# Tuning a minibinder against the ribonuclease VapC

VapC is a bacterial ribonuclease, the toxin of VapBC toxin–antitoxin systems.

Target sequence: MILVDANLLLYAEDTLSEHHEAARTWWDAQLSGSDPVGLCWPVLSAFIRIGTNARLHQRPLTLAEAIARVQSWLDQPCVRLLHPSEKHWTIFQQMLRSGNAVGNLVSDAHLAALAIEHNCCLYSTDTDFARFRGLKWKNPVAG

The starting design was a helical minibinder of 65 residues: ISQEQLFHMLFMRVVRDLFEEKLRREGKNPKTDFDERDFKKFVAMKRNDKKFMRELRVEFDAMGL

Structure prediction before any mutation:
């Protein structure tokens, strides 16, 4: 099972991004495949917050477009919305300590914990995920 | 999503706007006259502009991202 970070979703939707074609091709392949694809609310919230920001994009998504995009993913049979389990705080503490995750890195530790507790490989372009002990992490658009 | 990635997104957005404004001041159409090689040179110039980068970091911090 995979868990997908917001940066790949943002690249897949931004036709002006240098990683767009690679991210879009990869994402479409995951959604059309038979393997389970994990999403989570922190990632979806970040996608909407960043994707609609006109100061970060020349062609930002409208709110309606962002909502429709998220809905289209959640409607896919292979997509599973992952939630914190009862083990989440224990695993999250392990990620915070092993990654020395302070400040802005706390959200990365949270996502790493979700990936571990659900036995996921985390897919992200963010190299900060290399800090977390026990996390399986891959960058599908490494070039 | 890292703070450095967010700053890079802001940088590219702002620099692209400045480049398109430059094209318009030269009497060109950014939709048809946008040369990617010229844009890459412009990006490199702005990345080395210490005053611009300092001012952009101030804007980024004020955004509270």
């Amino acid at each position: 099972m995979i868990l997908v970070d917001a940066n790949l979703l943002l690249y897949a939707e931004d036709t002006l991004s240098e990683h767009h074609e690679a991210a879009r091709t990869w994402w479409d392949a995951q959604l059309s495949g038979s393997d389970p694809v994990g999403l989570c609310w922190p990632v979806l919230s970040a996608f909407i917050r960043i994707g609609t920001n006109a100061r970060l994009h020349q062609r930002p998504l409208t709110l309606a477009e962002a909502i429709a995009r998220v809905q289209s993913w959640l409607d896919q049979p292979c997509v599973r919305l992952l939630h914190p389990s009862e083990k989440h705080w224990t695993i999250f503490q392990q990620m915070l300590r092993s990654g020395n995750a302070v400040g802005n890195l706390v959200s990365d530790a949270h996502l790493a914990a979700l990936a571990i507790e659900h036995n996921c490989c985390l897919y992200s372009t963010d190299t900060d995920f290399a800090r977390f002990r026990g996390l399986k992490w891959k960058n599908p658009v490494a070039g | 999503i890292s703070q450095e990635q967010l700053f890079h997104m802001l940088f590219m957005r702002v620099v692209r706007d400045l480049f398109e404004e430059k094209l318009r001041r030269e009497g060109k159409n950014p939709k048809t006259d946008f040369d990617e090689r010229d844009f890459k040179k412009f990006v490199a110039m702005k990345r080395n502009d210490k005053k611009f980068m300092r001012e952009l970091r101030v804007e980024f911090d004020a955004m509270g991202l």

The site on the target included the helical residues N7, Y11, I50 and N104 and a loop stretch from A54 to Q58. The binder laid its N-terminus and first helix across this surface, while its third helix and tail reached target R55 and L56.

All structures and binding effects described here were computed, and none was measured. Each step was made on the current lead, the best design up to that point, and compared with it.

## Step 1: I1M and Q3M

Together, I1M at the binder's N-terminus and Q3M in its first helix ranked better, and both were carried forward. M1 kept the isoleucine's contacts with target N7 and I50 and also reached target L10, plausibly because methionine is longer and more flexible. M3 rested against target N104, as the glutamine had. This step alone could not divide the credit between them.

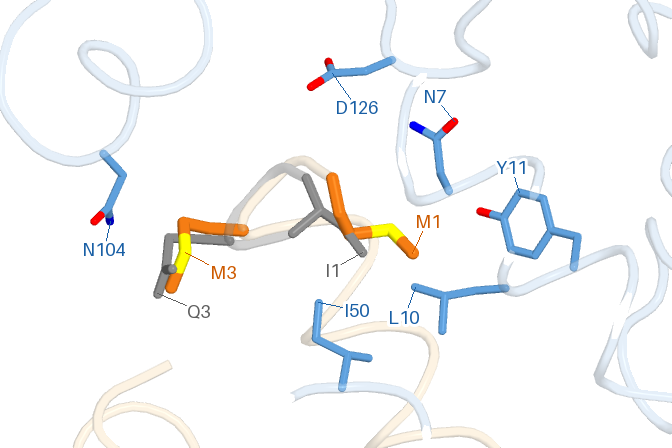
I1M and Q3M near target N7, L10, I50 and N104, with old side chains in gray, new ones in orange and target residues in blue. Each close-up shows one of several predicted models, with close polar atoms joined by dashes; only those that persist from model to model count as bonds in the text.

## Step 2: M1I

The reversion M1I was predicted to bind more weakly, so M1 stayed. Isoleucine still met target N7 and I50 but fell short of target L10. Since M3 was unchanged, this showed that methionine at position 1 helped in this background, leaving the value of Q3M open.

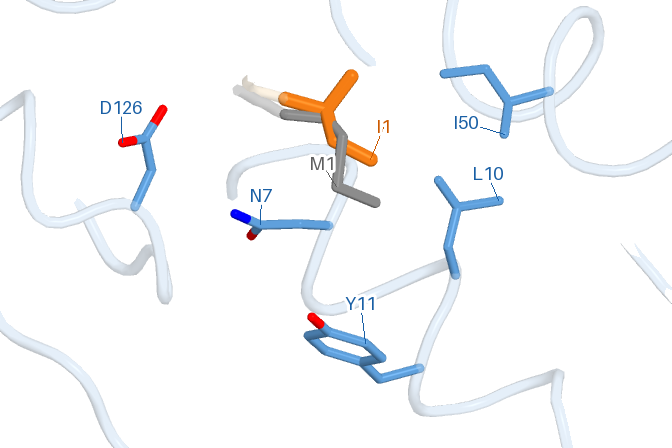
M1I beside target N7, L10 and I50.

## Step 3: R13I

R13I, in the first helix, ranked worse and was dropped. The arginine had lain along target L56, H57 and Q58 and hydrogen-bonded to the H57 backbone. Isoleucine preserved the packing, but its side chain cannot donate a hydrogen bond. Binder E20 also lost its bond to target Q58, so the cost probably came from these polar contacts.

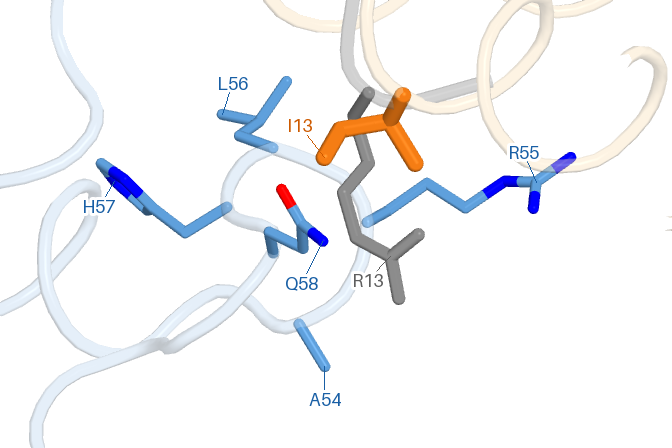
R13I against the target loop from A54 to Q58.

## Step 4: L10F

The first-helix substitution L10F was computed to be favorable and entered the current lead. The leucine had packed against target R55, whereas phenylalanine only grazed R55 and L56. Elsewhere, binder R16 gained contact with target Q58, while binder M9 and M63 lost contact with target L56. These mixed changes did not clearly explain the gain.

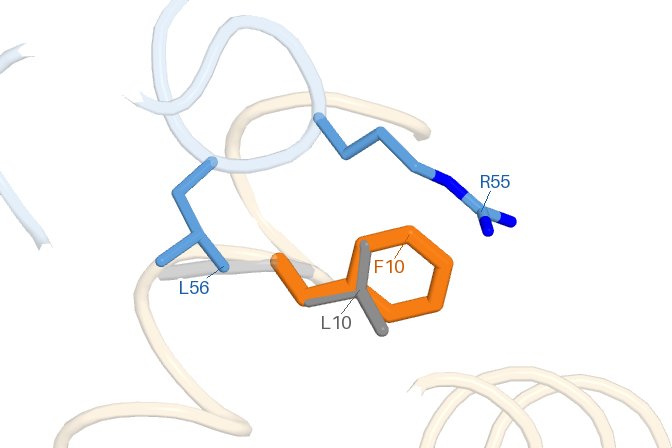
Binder L10F next to target R55 and L56.

## Step 5: L6R

L6R, also in the first helix, was predicted to be severely damaging and was discarded. The leucine had sat against target I50, and the arginine variant could not be placed reliably on the target. Pushing a charge into a hydrophobic contact is a likely cause, although there was no dependable pose in which to check this.

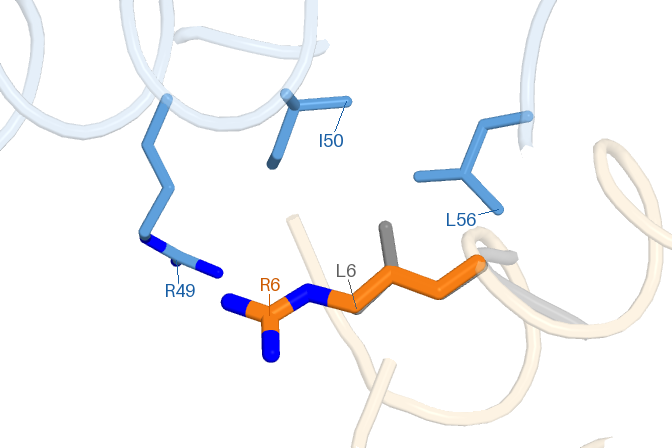
L6R, laid onto the earlier design's pose, near target R49, I50 and L56.

## Step 6: E59W

In the third helix, E59W ranked far worse, and E59 was retained. The glutamate had formed a salt bridge with target R55, while tryptophan found no consistent partner on the target. This suggested that the charge pair mattered and that a large aromatic surface was no substitute for it.

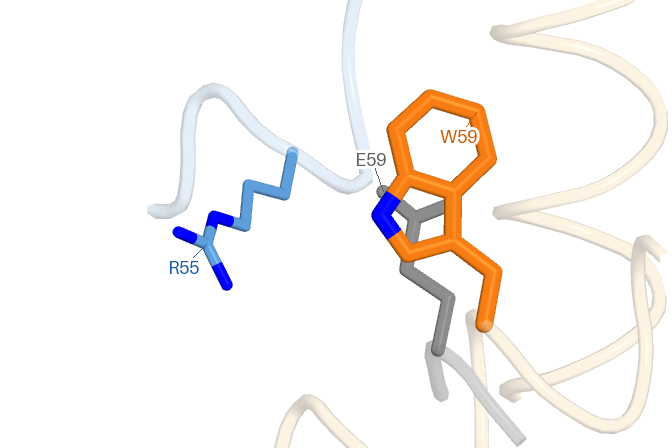
E59W opposite target R55.

## Step 7: R13P

With R13P, the binder was predicted to bind much more weakly, and the current lead stood. The arginine's hydrogen bonds to the backbone of target A54 and H57 disappeared, as did its contact with L56. Binder H8 and R16 lost their contacts with target E18 and L16, respectively, though binder F10 gained packing against target R55. Proline lacks a backbone NH and may also have distorted the first helix.

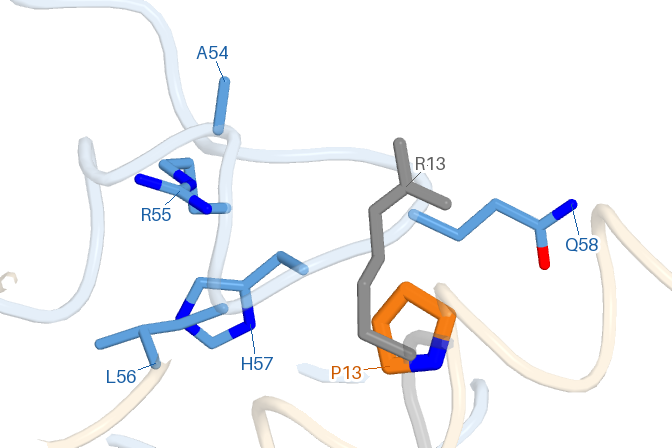
R13P alongside target A54, L56, H57 and Q58.

## Step 8: L6I

L6I was predicted to bind more tightly and was carried forward. Isoleucine kept the contact with target I50 and added target L56, so branching nearer the backbone may have suited this hydrophobic patch. The binder's N-terminus also adjusted: M1 left target I50, and the backbones of M1 and S2 formed hydrogen bonds to target D5 and D126, respectively. Even an exchange between isomers can alter contacts several residues away.

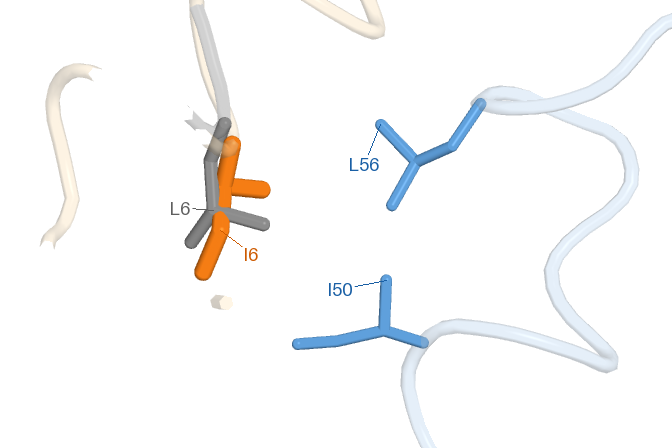
L6I with target I50 and L56.

## Step 9: M1I

In this new background, M1I ranked about the same, and methionine was kept. Isoleucine traded target L10 for I50 while preserving the contact with target N7 and the backbone bond to target D5. Binder R13 also gained contact with target R55. In step 2 the same substitution had simply removed a contact, whereas here it exchanged one for another, which may explain the milder result.

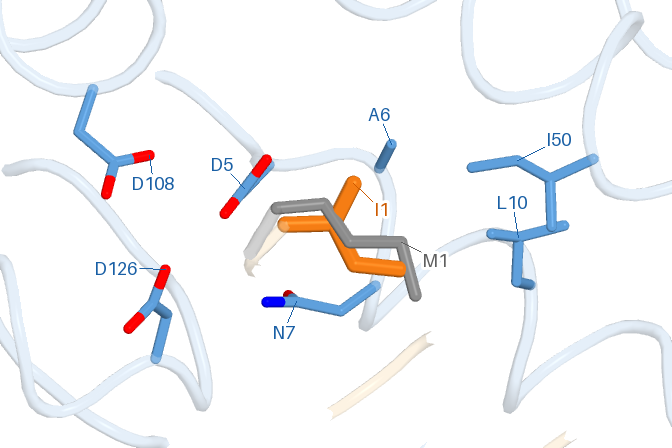
M1I among target D5, N7, L10 and I50.

## Step 10: R13L

R13L was computed to be strongly unfavorable and was not adopted. Leucine packed along target R55 through Q58, but the arginine's hydrogen bonds to the backbone of target A54 and H57 were gone. As with isoleucine, hydrophobic contact apparently could not replace polar bonds to this loop.

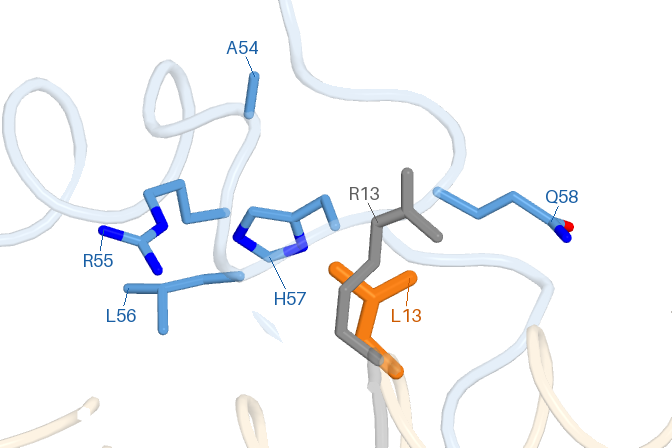
R13L facing target residues A54 to Q58.

## Step 11: Q5R

Q5R, early in the first helix, ranked far worse and was set aside. The glutamine had hydrogen-bonded to target N7 and T125 and touched D126. Arginine engaged only target T125, through its side chain and backbone. Binder M1 regained target I50, but binder S2 lost its backbone bond to target D126. A positive charge might look attractive near an aspartate, yet this long side chain seemed to upset the local network.

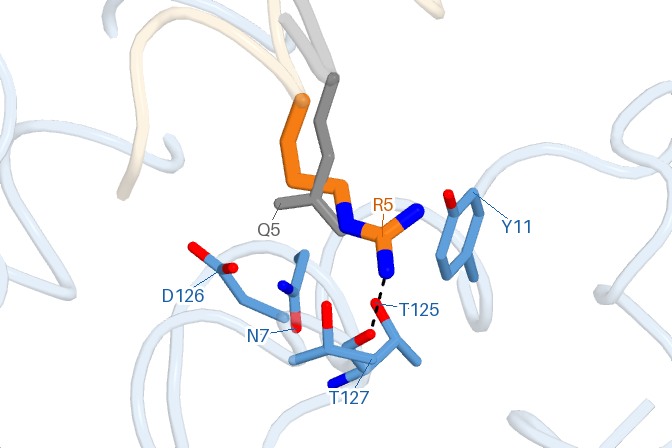
Q5R near target N7, Y11, T125 and D126.

## Step 12: Q5K

Q5K was predicted to bind far more weakly, leaving the current lead unchanged. Lysine also gave up target N7 and D126 and bonded to the T125 backbone. Binder M1 lost its backbone bond to target D5, and new contacts from M1 to target I50 and from S2 to target D126 evidently did not compensate. Both long, positive side chains had thus abandoned target N7 and disturbed the binder's N-terminus.

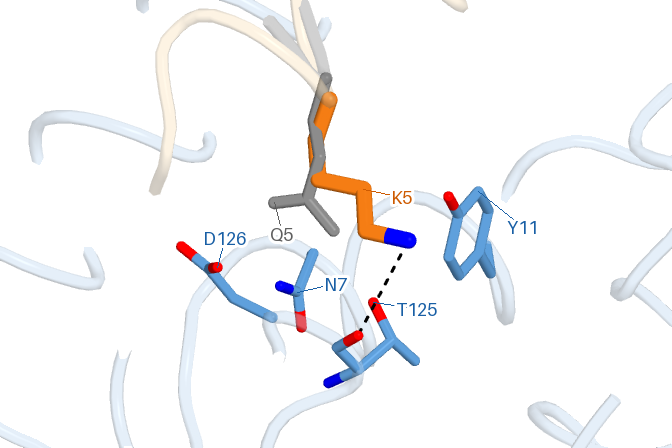
Q5K beside target N7, T125 and D126.

## Step 13: S2Y

In the N-terminal loop, S2Y was predicted to be highly damaging, so serine remained. Position 2 kept its backbone bond to target D126, but neighboring M1 lost its bond to target D5 and its packing against target N7 and L10. The bulky ring probably dislodged the terminus, a cost that the tyrosine's own contacts would not reveal.

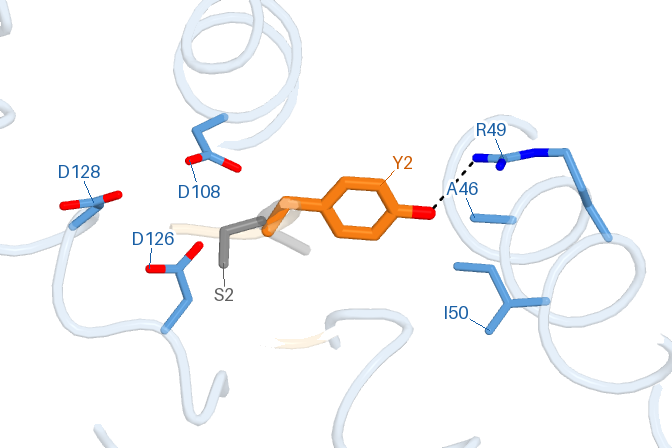
S2Y with target R49, I50, D108 and D126.

## Step 14: Q5E

Q5E was predicted to be advantageous and joined the current lead. Glutamate, close to glutamine in shape, kept the hydrogen bonds to target N7 and T125 and added one to target Y11. The backbone of binder M1 also gained a bond to target D126. The richer network seemingly outweighed the repulsion expected from placing a carboxylate near that same aspartate.

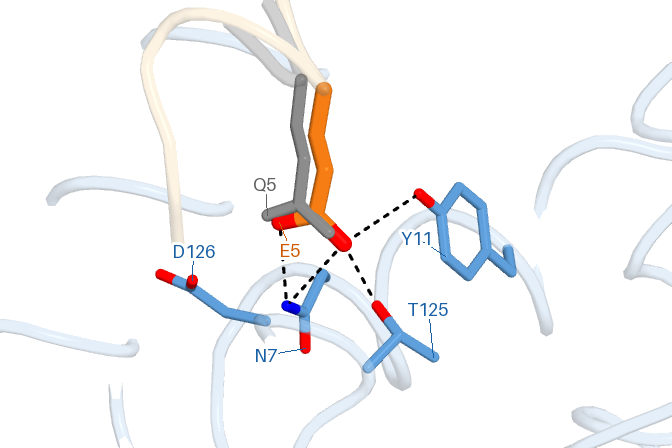
Q5E among target N7, Y11, T125 and D126.

## Step 15: M1I

With E5 in place, M1I was predicted to be tolerated, with no clear gain, and was not kept. Isoleucine retained backbone bonds to target D5 and D126 but lost the one to D108. It still touched target N7 and exchanged target A6 and L10 for I50. The two hydrophobic side chains appeared to offer comparable ways of seating the terminus.

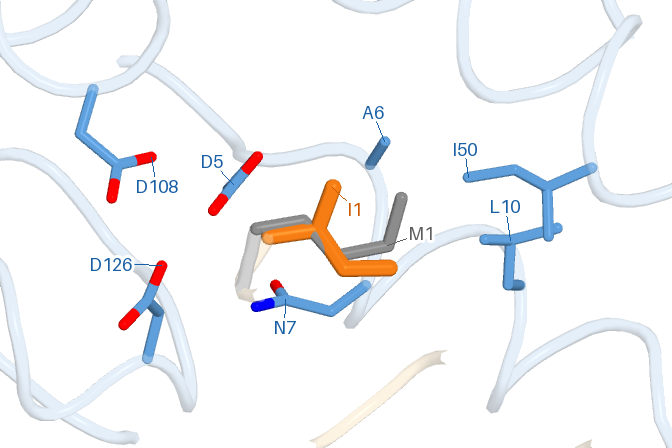
M1I near target D5, A6, N7, L10, I50, D108 and D126.

## Step 16: D17T

D17T, farther along the first helix, left the ranking essentially unchanged, and D17 stayed. Both aspartate and threonine only brushed target Q58, consistent with a position at the rim of the interface. A new hydrogen bond from binder R13 to target Q58 brought no evident benefit.

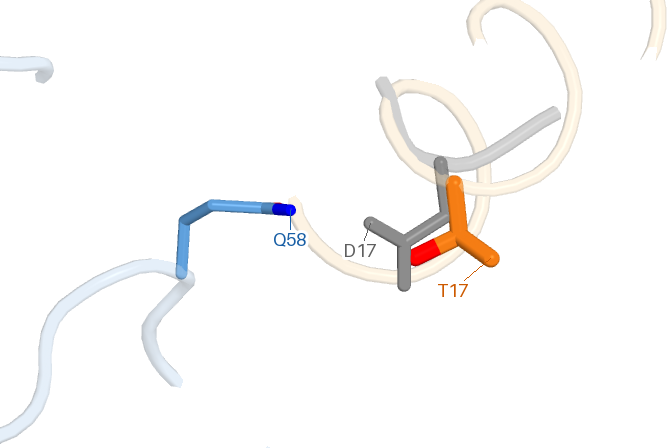
D17T next to target Q58.

## Step 17: M1Y and R13Q

The pair M1Y and R13Q ranked far worse, and neither was carried forward. Tyrosine reached target A46, R49 and I50 but gave up packing against target A6 and L10 and the backbone bonds to target D108 and D126. Glutamine kept the bond to the target H57 backbone and added bonds to Q58, but lost the one to A54. Binder D17 replaced E20 as a partner of target Q58, and binder E5 lost its packing against target D126. Either substitution, or both, could have caused the decline.

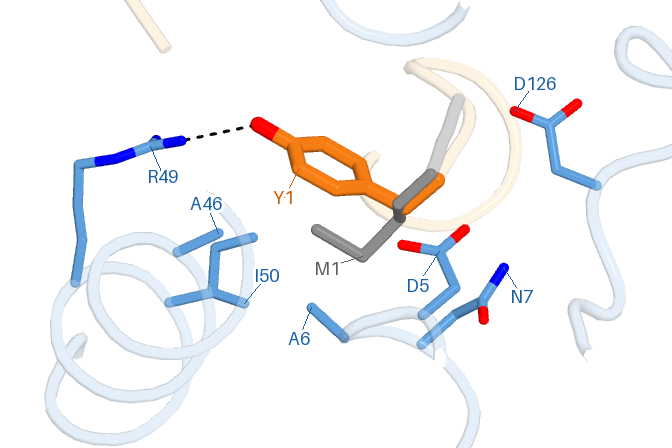
M1Y with target D5, N7, A46, R49 and I50.

## Step 18: E20D

E20D, in the first helix, was computed to be roughly neutral, so the current lead was unchanged. The shorter aspartate lost the hydrogen bond to target Q58. Binder R16 formed one instead, perhaps compensating, while losing contact with target L16, and binder M9 drew away from target Y11.

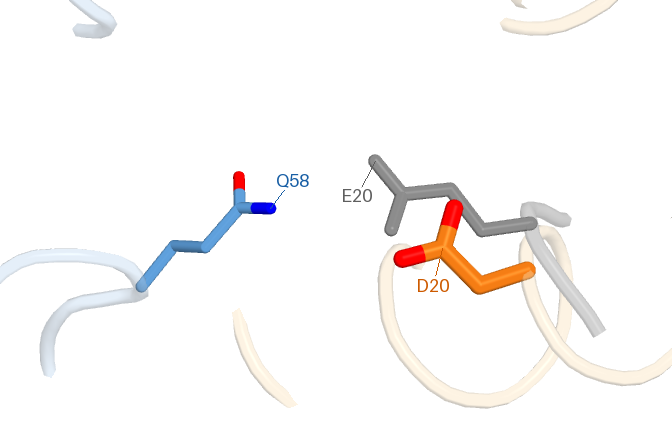
E20D beside target Q58.

## Step 19: E20F

E20F ranked about level with the current lead and was not adopted. Phenylalanine made no lasting contact with the target, but binder D17 and the backbone of binder R13 picked up hydrogen bonds to target Q58. That glutamine appeared able to change partners, making its bond to E20 dispensable.

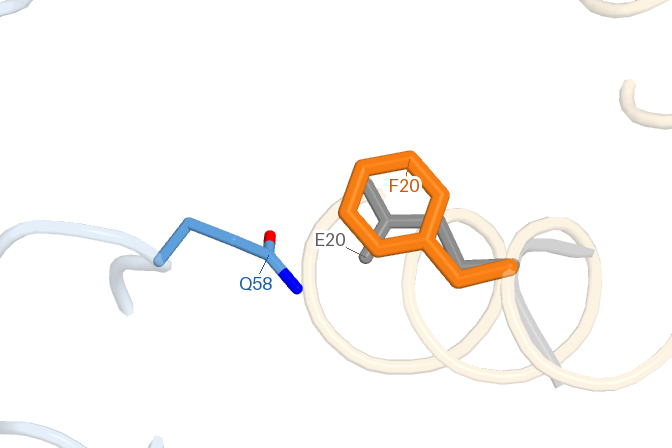
E20F near target Q58.

## The resulting design

The best design overall came from step 14 and carried I1M, Q3M, Q5E, L6I and L10F. It ranked far better than the starting design, and its interface was predicted with confidence.

Final sequence: MSMEEIFHMFFMRVVRDLFEEKLRREGKNPKTDFDERDFKKFVAMKRNDKKFMRELRVEFDAMGL

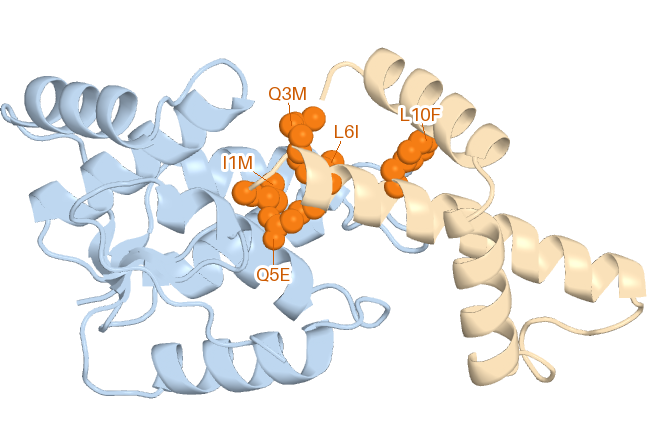
The whole final complex, with the target in pale blue, the binder in pale orange and the side chains that differ from the start as orange spheres.

## What this target wants from a binder

The predictions favored an N-terminus whose backbone hydrogen-bonded to the target's acidic D5, D108 and D126. Methionine suited binder position 1, although isoleucine matched it in later backgrounds, and the small serine at position 2 was much preferred to tyrosine. At position 5, glutamate did best, linking target N7, Y11 and T125. Arginine and lysine fared badly there despite the acidic surroundings, suggesting that hydrogen-bond geometry counted for more than charge.

Along the first helix, the predictions favored a branched hydrophobic residue at position 6, with isoleucine against target I50 and L56. Phenylalanine beat leucine at position 10 and lay against target L56 in the final model. Position 13 called for arginine, which both packed along the target loop and bonded to its backbone. In the third helix, glutamate at position 59 supplied the preferred partner for target R55.

The substitutions to avoid, by these predictions, were bulk at binder position 2, positive charge at 5 or 6, aliphatic residues or proline at 13, and tryptophan at 59. Positions 17 and 20, at the rim, tolerated the substitutions tried but gained nothing from them.